The target is an RNA-binding S4 domain-containing protein from Lactobacillales, possibly just one domain of it.

Target sequence: MFNNENEGWILKQQVILETEFMTLGQMLKETTVIGSGGQAKWYLAENTVLVDGEPENRRGRKLYPGMMIEVPDVGTFFMVKKGKVNNEAE

Starting nanobody binder, numbered sequentially along the chain: QVQLVESGGGVVQTGDSLMLSCTVSGHTLSDLAAGWFRQTPRKQREFVAAIGRSGVIVIYGNSVKGRFTVSRDNAKNMVYLRMNSLKPEDTAVYFCAVRRPSGGLKTEPSVYDYWGQGTQVTVSS

Predicted complex (target, then binder):
Amino acid sequence: MFNNENEGWILKQQVILETEFMTLGQMLKETTVIGSGGQAKWYLAENTVLVDGEPENRRGRKLYPGMMIEVPDVGTFFMVKKGKVNNEAE
Amino acid sequence: QVQLVESGGGVVQTGDSLMLSCTVSGHTLSDLAAGWFRQTPRKQREFVAAIGRSGVIVIYGNSVKGRFTVSRDNAKNMVYLRMNSLKPEDTAVYFCAVRRPSGGLKTEPSVYDYWGQGTQVTVSS
């Protein structure tokens, strides 16, 4: 499956977790998909974000290491523990 | 006016490590995402790595994943690329670049707003 990068393969953006998890709203803010946490509810209502392949519209959804988040027209994010950056997970 | 200056390039041996630095002036780095690219004379600029404005998100090109680490120090307006386990194939001019972030990290050179002049890295067999 390819995104708009057109290189014949998919690069996953790694989101570094310094704690046990972050919420979906926090991830969207940290990746600058939204400008503030207050925008998360409206963004998720209008855009189908997939968490491990399933639609998710709750900004409080906890995201743990190993989860994959697909944000339409933006890309795919992979949650990793700090200290595990550069370890490829499938 | 925004200026980016790479440093730390040089000639090293296969298996060596090297750290590149990129000094950003004329703009607050903490507002920007940063990327590293590399180029050889006969090829298009290849994506190497990128890092979000706070350092929370990173992305690596497949050819460097596991060997290179991108980092940043926003207080010093610096971006770094630590290169371990260098191979002759890593020989290139390395460029740092920055962009205003807008939804994740990007790997395409055309979306980066400001570029350094590059630093040469040469890896001998």

All structures and outcomes here are computed predictions about the binding interface, not measurements.

## Round 1: positions 58 and 105

Do Val58→Leu and Leu105→Gln help or hurt the binder?

Prediction: They hurt badly compared with the starting design, which stays the reference (the best design so far).

Val58, in CDR2, forms a backbone-to-backbone hydrogen bond with the target's Gln14 and rests against Gln14 and Ile16. Leu105, in CDR3, lies against target Gln13 and hydrogen-bonds to it through its backbone. The variant has no reliable binding pose, and either mutation could be responsible.

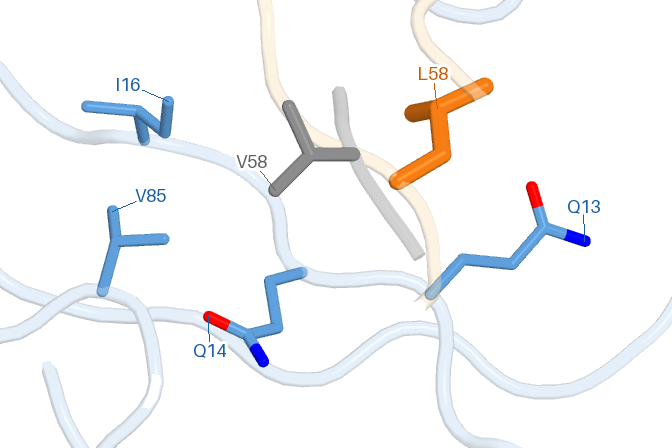
Val58→Leu overlaid on the earlier pose near target Gln14 and Ile16, with the old side chain gray, the new one orange and target residues blue. These views use one predicted model apiece and draw its polar contacts as dashes; the text goes by what most predictions agree on, which may be fewer bonds.

## Round 2: position 58

Is Val58→Asn an upgrade over the reference?

Prediction: No, it is a steep downgrade.

This mutation alone leaves the binder without a convincing placement. Valine is nonpolar and branches close to the backbone, which suits pairing with a strand such as the target's Gln13 to Ile16. Asparagine probably supports that pairing less well and makes a poor neighbour for Ile16.

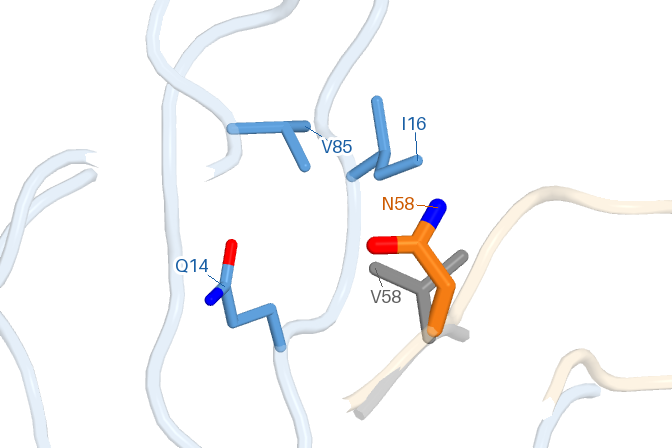
Val58→Asn overlaid on the earlier pose beside target Gln14 and Ile16.

## Round 3: position 105

How does Leu105→His affect recognition of the target?

Prediction: Recognition suffers greatly.

Leucine meets target Gln13 with both backbone and side chain, but with histidine no dependable complex emerges. Histidine could in principle make the same backbone bond, so the likely problem is the shape or polarity of its ring.

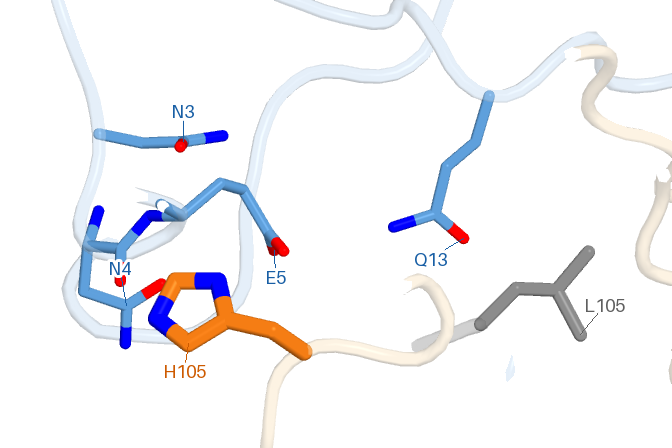
Leu105→His overlaid on the earlier pose near target Asn4, Glu5 and Gln13.

## Round 4: positions 103 and 108

What is the call on Gly103→Trp with Glu108→Ser: keep, cut or indifferent?

Prediction: Cut; modelled binding is far worse.

In CDR3, Gly103 bonds backbone to backbone with target Thr32, while Glu108 only grazes target Asn4. The variant's position on the target is uncertain. Tryptophan may be too bulky for such a close approach, though its effect is not tested separately.

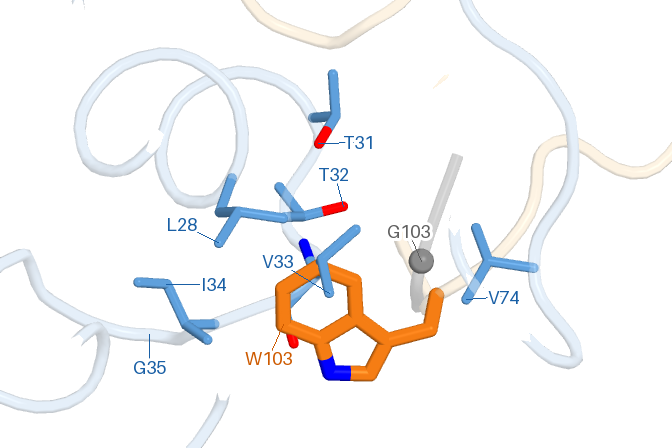
Gly103→Trp overlaid on the earlier pose among target Thr31, Thr32, Val33 and Val74.

## Round 5: positions 54 and 59

Should we worry that Ser54→Asp and Ile59→Tyr might wreck binding?

Prediction: Yes, binding is expected to worsen sharply.

In CDR2, Ser54 hydrogen-bonds to target Glu30, and Ile59 sits against target Leu11, Lys12 and Gln13. No credible pose survives the pair. Aspartate could repel Glu30, since both are negatively charged, and tyrosine could crowd the site around Leu11.

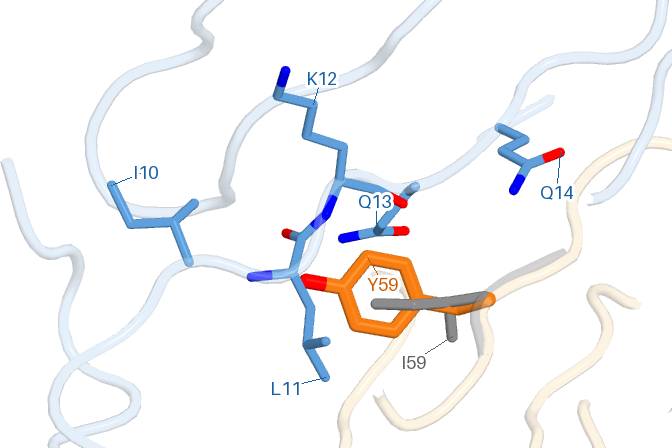
Ile59→Tyr overlaid on the earlier pose by target Leu11, Lys12 and Gln13.

## Round 6: position 57

If Ile57→Leu were adopted, would it be worth keeping?

Prediction: Yes, computed binding improves, and this variant becomes the reference.

Ile57, in CDR2, touches the target's Val15 and Thr31. Leucine keeps Thr31 and reaches Gln13 and Phe77, while the binder's neighbouring Val56 picks up Val15. Leucine is the same size as isoleucine but branches farther from the backbone, which plausibly brings its nonpolar tip to the ring of Phe77.

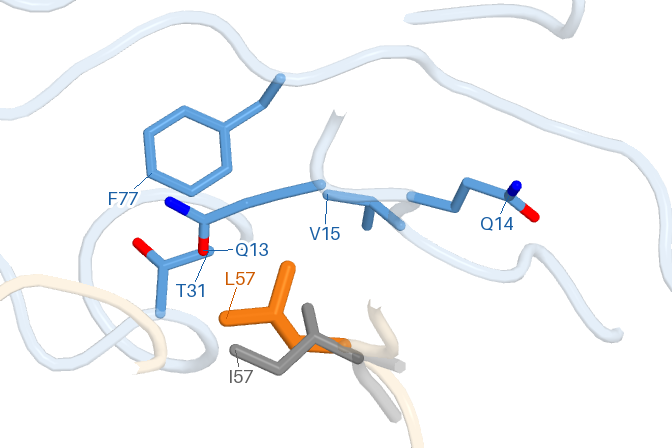
Ile57→Leu among target Gln13, Val15, Thr31 and Phe77.

## Round 7: positions 56, 101, 102 and 105

Do Val56→Ile, Pro101→Tyr, Ser102→Glu and Leu105→Phe help or hurt?

Prediction: They hurt considerably, so the reference stands.

Val56 pairs its backbone with target Ile16 and contacts Val15 and Glu30. In CDR3, Pro101 leans on target Thr32, Ser102 brushes it, and Leu105 bonds to Gln13. The variant cannot be placed with confidence. Every replacement is larger, so crowding is possible, but no single mutation can be blamed.

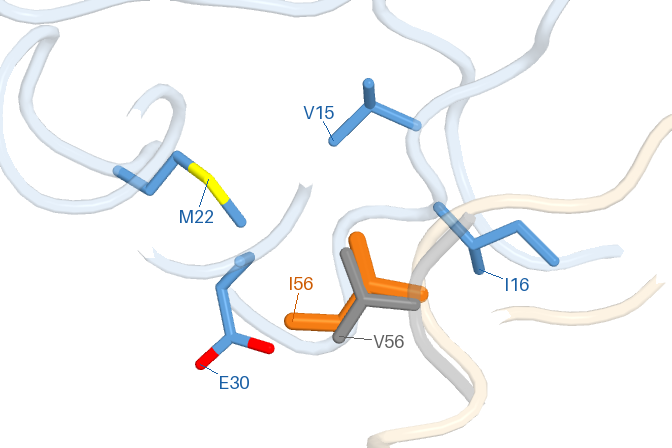
Val56→Ile overlaid on the earlier pose near target Val15, Ile16 and Glu30.

## Round 8: positions 58 and 101

Is Val58→Thr with Pro101→Leu an upgrade?

Prediction: No, it is a major downgrade.

The model finds no trustworthy arrangement. Threonine has nearly valine's shape but brings a hydroxyl to the contact with target Gln14 and Ile16. Losing proline may also loosen CDR3 beside target Thr32, so this round cannot establish that the hydroxyl is at fault.

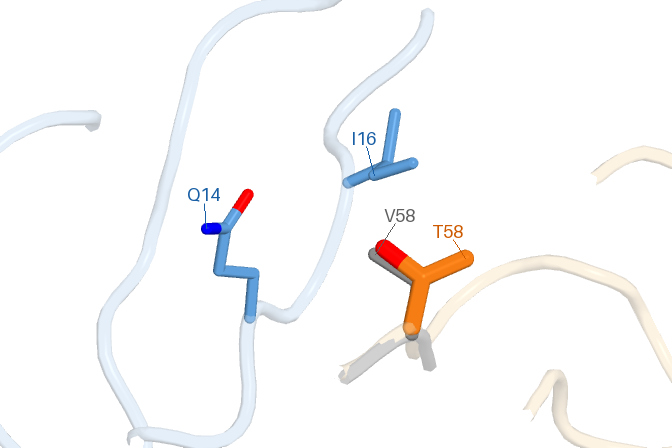
Val58→Thr overlaid on the earlier pose against target Gln14 and Ile16.

## Round 9: positions 104 and 105

What do Gly104→Gln and Leu105→Asn do to recognition?

Prediction: Recognition suffers severely.

These residues hold CDR3 to the target through their backbones, Gly104 bonding to Thr31 and Leu105 to Gln13. After the mutations, the docking is unresolved. Glycine may allow a turn or close fit that a side chain obstructs, and position 105 is already sensitive on its own.

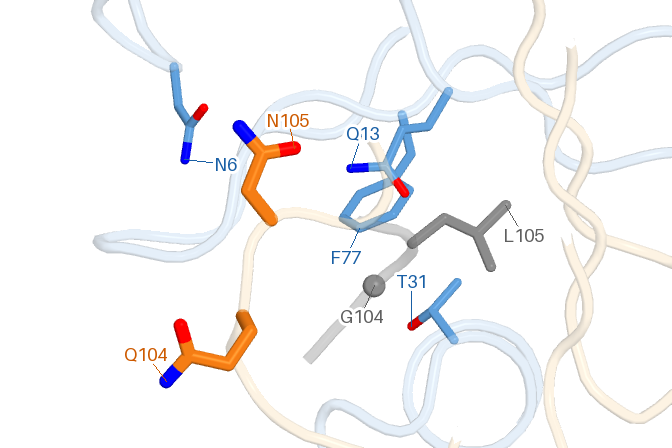
Gly104→Gln and Leu105→Asn overlaid on the earlier pose near target Gln13, Thr31 and Phe77.

## Round 10: positions 57 and 58

Keep, cut or indifferent on Leu57→Met with Val58→Arg?

Prediction: Cut; computed binding falls a long way.

Leu57 nestles among target Gln13, Thr31 and Phe77, with Val58 beside it on Gln14 and Ile16. Their replacements yield no reliable pose. Methionine is nonpolar but more flexible, while arginine is long and charged. The earlier results make position 58 a suspect without clearing methionine.

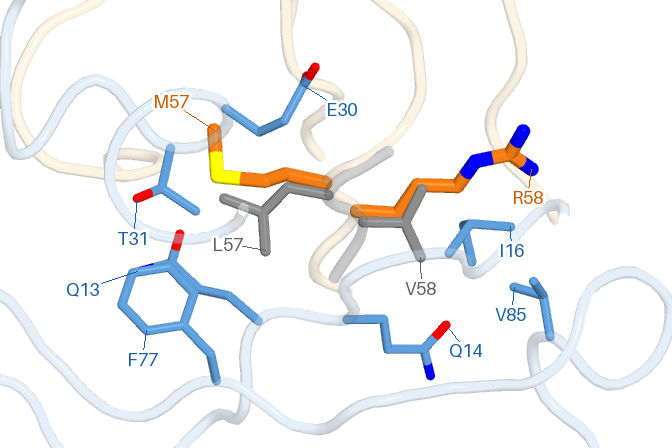
Leu57→Met and Val58→Arg near target Gln14, Ile16, Thr31 and Phe77.

## Round 11: positions 54 and 99

Is there reason to fear that Ser54→Thr and Arg99→Gly will spoil binding?

Prediction: No, they should enhance it, and both enter the reference.

Threonine preserves serine's hydrogen bond to target Glu30 and also presses against that residue, presumably helped by its extra methyl group. Position 99, in CDR3, has no lasting target contact before or after. Glycine could still alter the loop's shape, so the credit belongs to the pair.

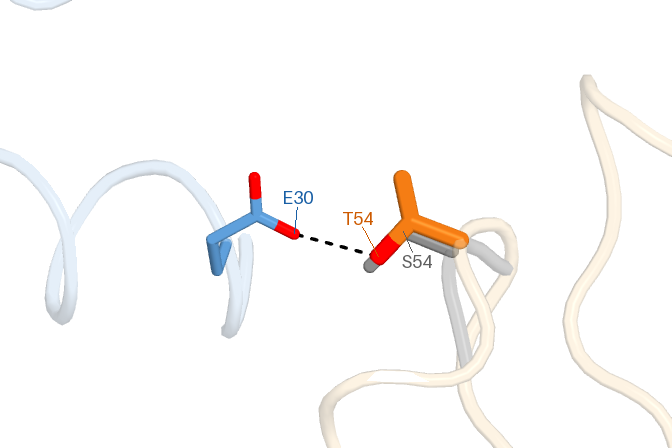
Ser54→Thr beside target Glu30.

## Round 12: position 57

Would Leu57→Pro be worth adopting?

Prediction: No, modelled binding declines steeply.

Leucine's fit against target Gln13, Thr31 and Phe77 gives way to an ill-defined complex. Proline has less reach and constrains the backbone. It probably distorts the stretch between the binder's Val56 and Val58, both of which hydrogen-bond to the target strand.

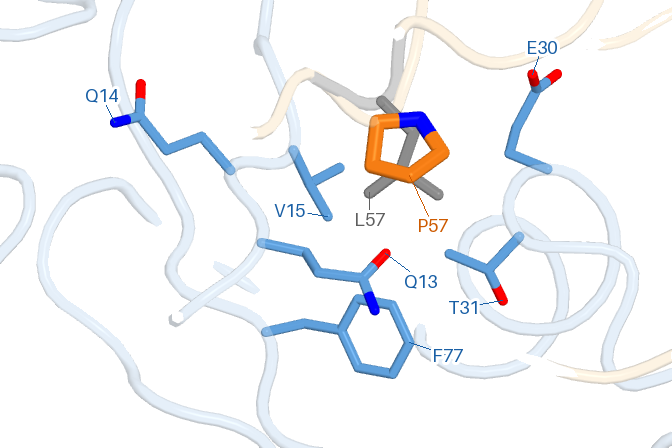
Leu57→Pro overlaid on the earlier pose near target Gln13, Val15, Thr31 and Phe77.

## Round 13: positions 103 and 111

Do Gly103→Pro and Val111→Pro help or hurt?

Prediction: They help, and the reference takes on both.

Position 103 trades its backbone bond with target Thr32 for contacts with Thr32, Val33 and Val74, while the binder's Pro101 loses its hold on Thr32. Position 111, also in CDR3, makes no consistent target contact either way. A compact nonpolar ring may fit where tryptophan would not, and either proline might stiffen the loop usefully.

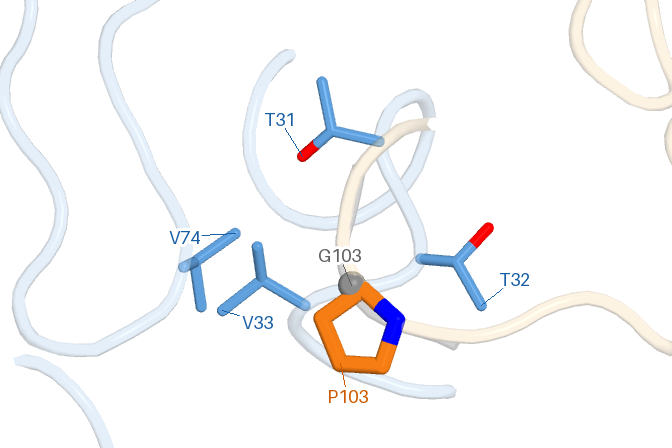
Gly103→Pro near target Thr32, Val33 and Val74.

## Round 14: positions 52, 59, 100 and 102

Are Gly52→Ser, Ile59→Leu, Arg100→Glu and Ser102→Thr together an upgrade?

Prediction: Yes, an upgrade, and all four join the reference.

Leu59 retains target Leu11 and Gln13 but gives up Lys12. Positions 52 in CDR2 and 100 in CDR3 have no steady contact with the target before or after, and Thr102 skims target Thr31 and Thr32 just as serine does. The binder's Pro103 also loses its contacts with Thr32 and Val33. The contacts do not explain this gain.

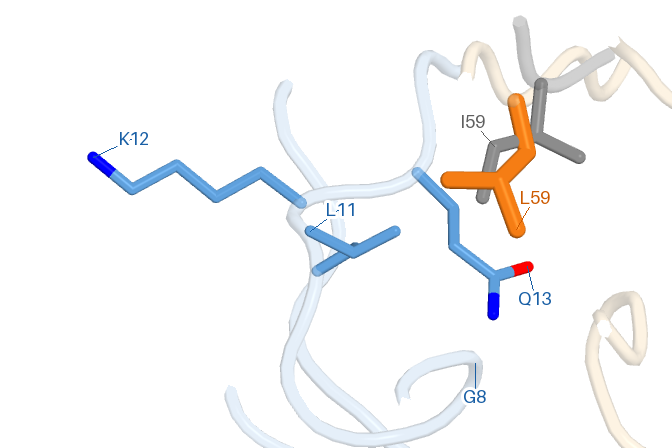
Ile59→Leu beside target Leu11, Lys12 and Gln13.

## Round 15: positions 56, 101, 105 and 108

How is recognition affected by Val56→Ser, Pro101→Leu, Leu105→Phe and Glu108→His?

Prediction: Recognition is much poorer, and the reference is unchanged.

Pro101 now only brushes target Thr32, and Glu108 makes no stable contact. Val56 and Leu105 still bond to target Ile16 and Gln13, with Val56 also resting on Glu30. The variant lacks a well-supported pose. A smaller, polar residue at 56 or a bulky ring at 105 could be the cause.

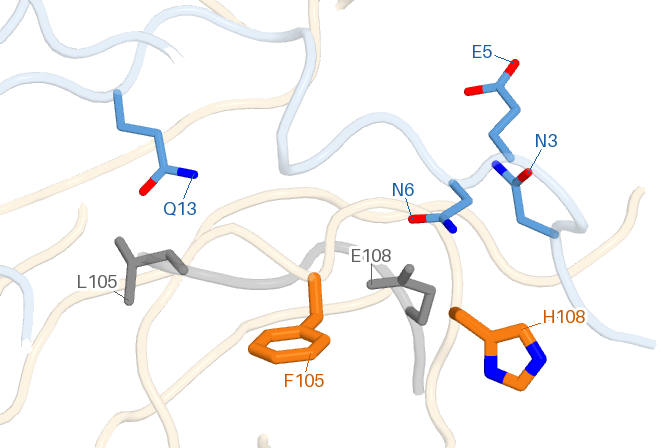
Leu105→Phe and Glu108→His overlaid on the earlier pose near target Glu5, Asn6 and Gln13.

## Round 16: positions 56, 104, 105 and 108

Keep, cut or indifferent on Val56→Leu, Gly104→Asn, Leu105→Met and Glu108→Phe?

Prediction: Cut; expected binding drops heavily.

Val56, Gly104 and Leu105 make backbone bonds to target Ile16, Thr31 and Gln13 respectively, while Glu108 has no regular partner. Again, no dependable complex appears. Even mild substitutions may shift these anchors when combined, though their separate effects are unknown.

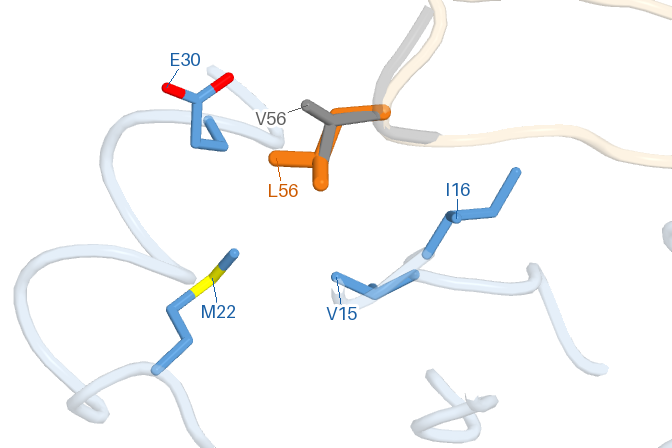
Val56→Leu overlaid on the earlier pose near target Val15, Ile16 and Glu30.

## What the predictions favor

The best design overall comes from round 14. It has a confidently modelled interface and is predicted to bind far better than the start. It carries Gly52→Ser, Ser54→Thr, Ile57→Leu, Ile59→Leu, Arg99→Gly, Arg100→Glu, Ser102→Thr, Gly103→Pro and Val111→Pro.

Final sequence: QVQLVESGGGVVQTGDSLMLSCTVSGHTLSDLAAGWFRQTPRKQREFVAAISRTGVLVLYGNSVKGRFTVSRDNAKNMVYLRMNSLKPEDTAVYFCAVGEPTPGLKTEPSPYDYWGQGTQVTVSS

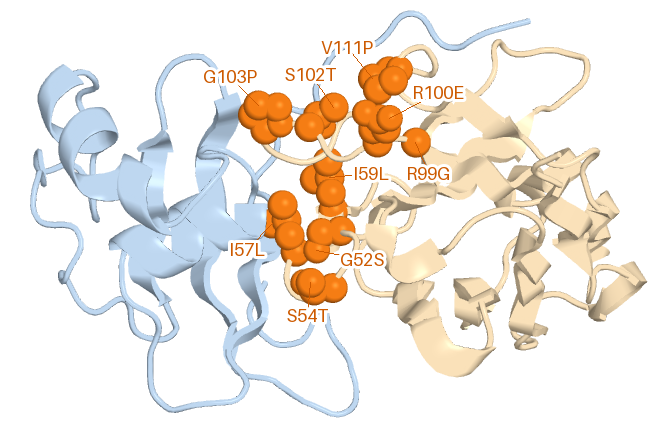
The whole final complex, with the target pale blue, the binder pale orange and side chains that differ from the start as orange spheres.

In CDR2, the predictions favor a backbone paired with the target strand and lined with modest nonpolar side chains. Val56 and Val58 bond to target Ile16 and Gln14, and Leu59 covers Leu11 and Gln13. Leu57, the only gain traced to a single mutation, contacts target Gln13, Val15, Thr31 and Phe77. At position 54, a small hydroxyl side chain suits target Glu30.

In CDR3, they favor compact Pro103 against target Val74, with Gly104 and Leu105 kept for their backbone bonds to Thr31 and Gln13.

The clearest things to avoid are proline at 57, asparagine at 58 and histidine at 105, each very damaging alone in the models. Large aromatics at 59 or 103 and a negative charge at 54 are suspect, though tried only in combinations. Every variant that replaces Val56, Val58, Pro101, Gly104 or Leu105 fares far worse, often alongside other mutations, so the predictions favor preserving these residues and making small adjustments around them.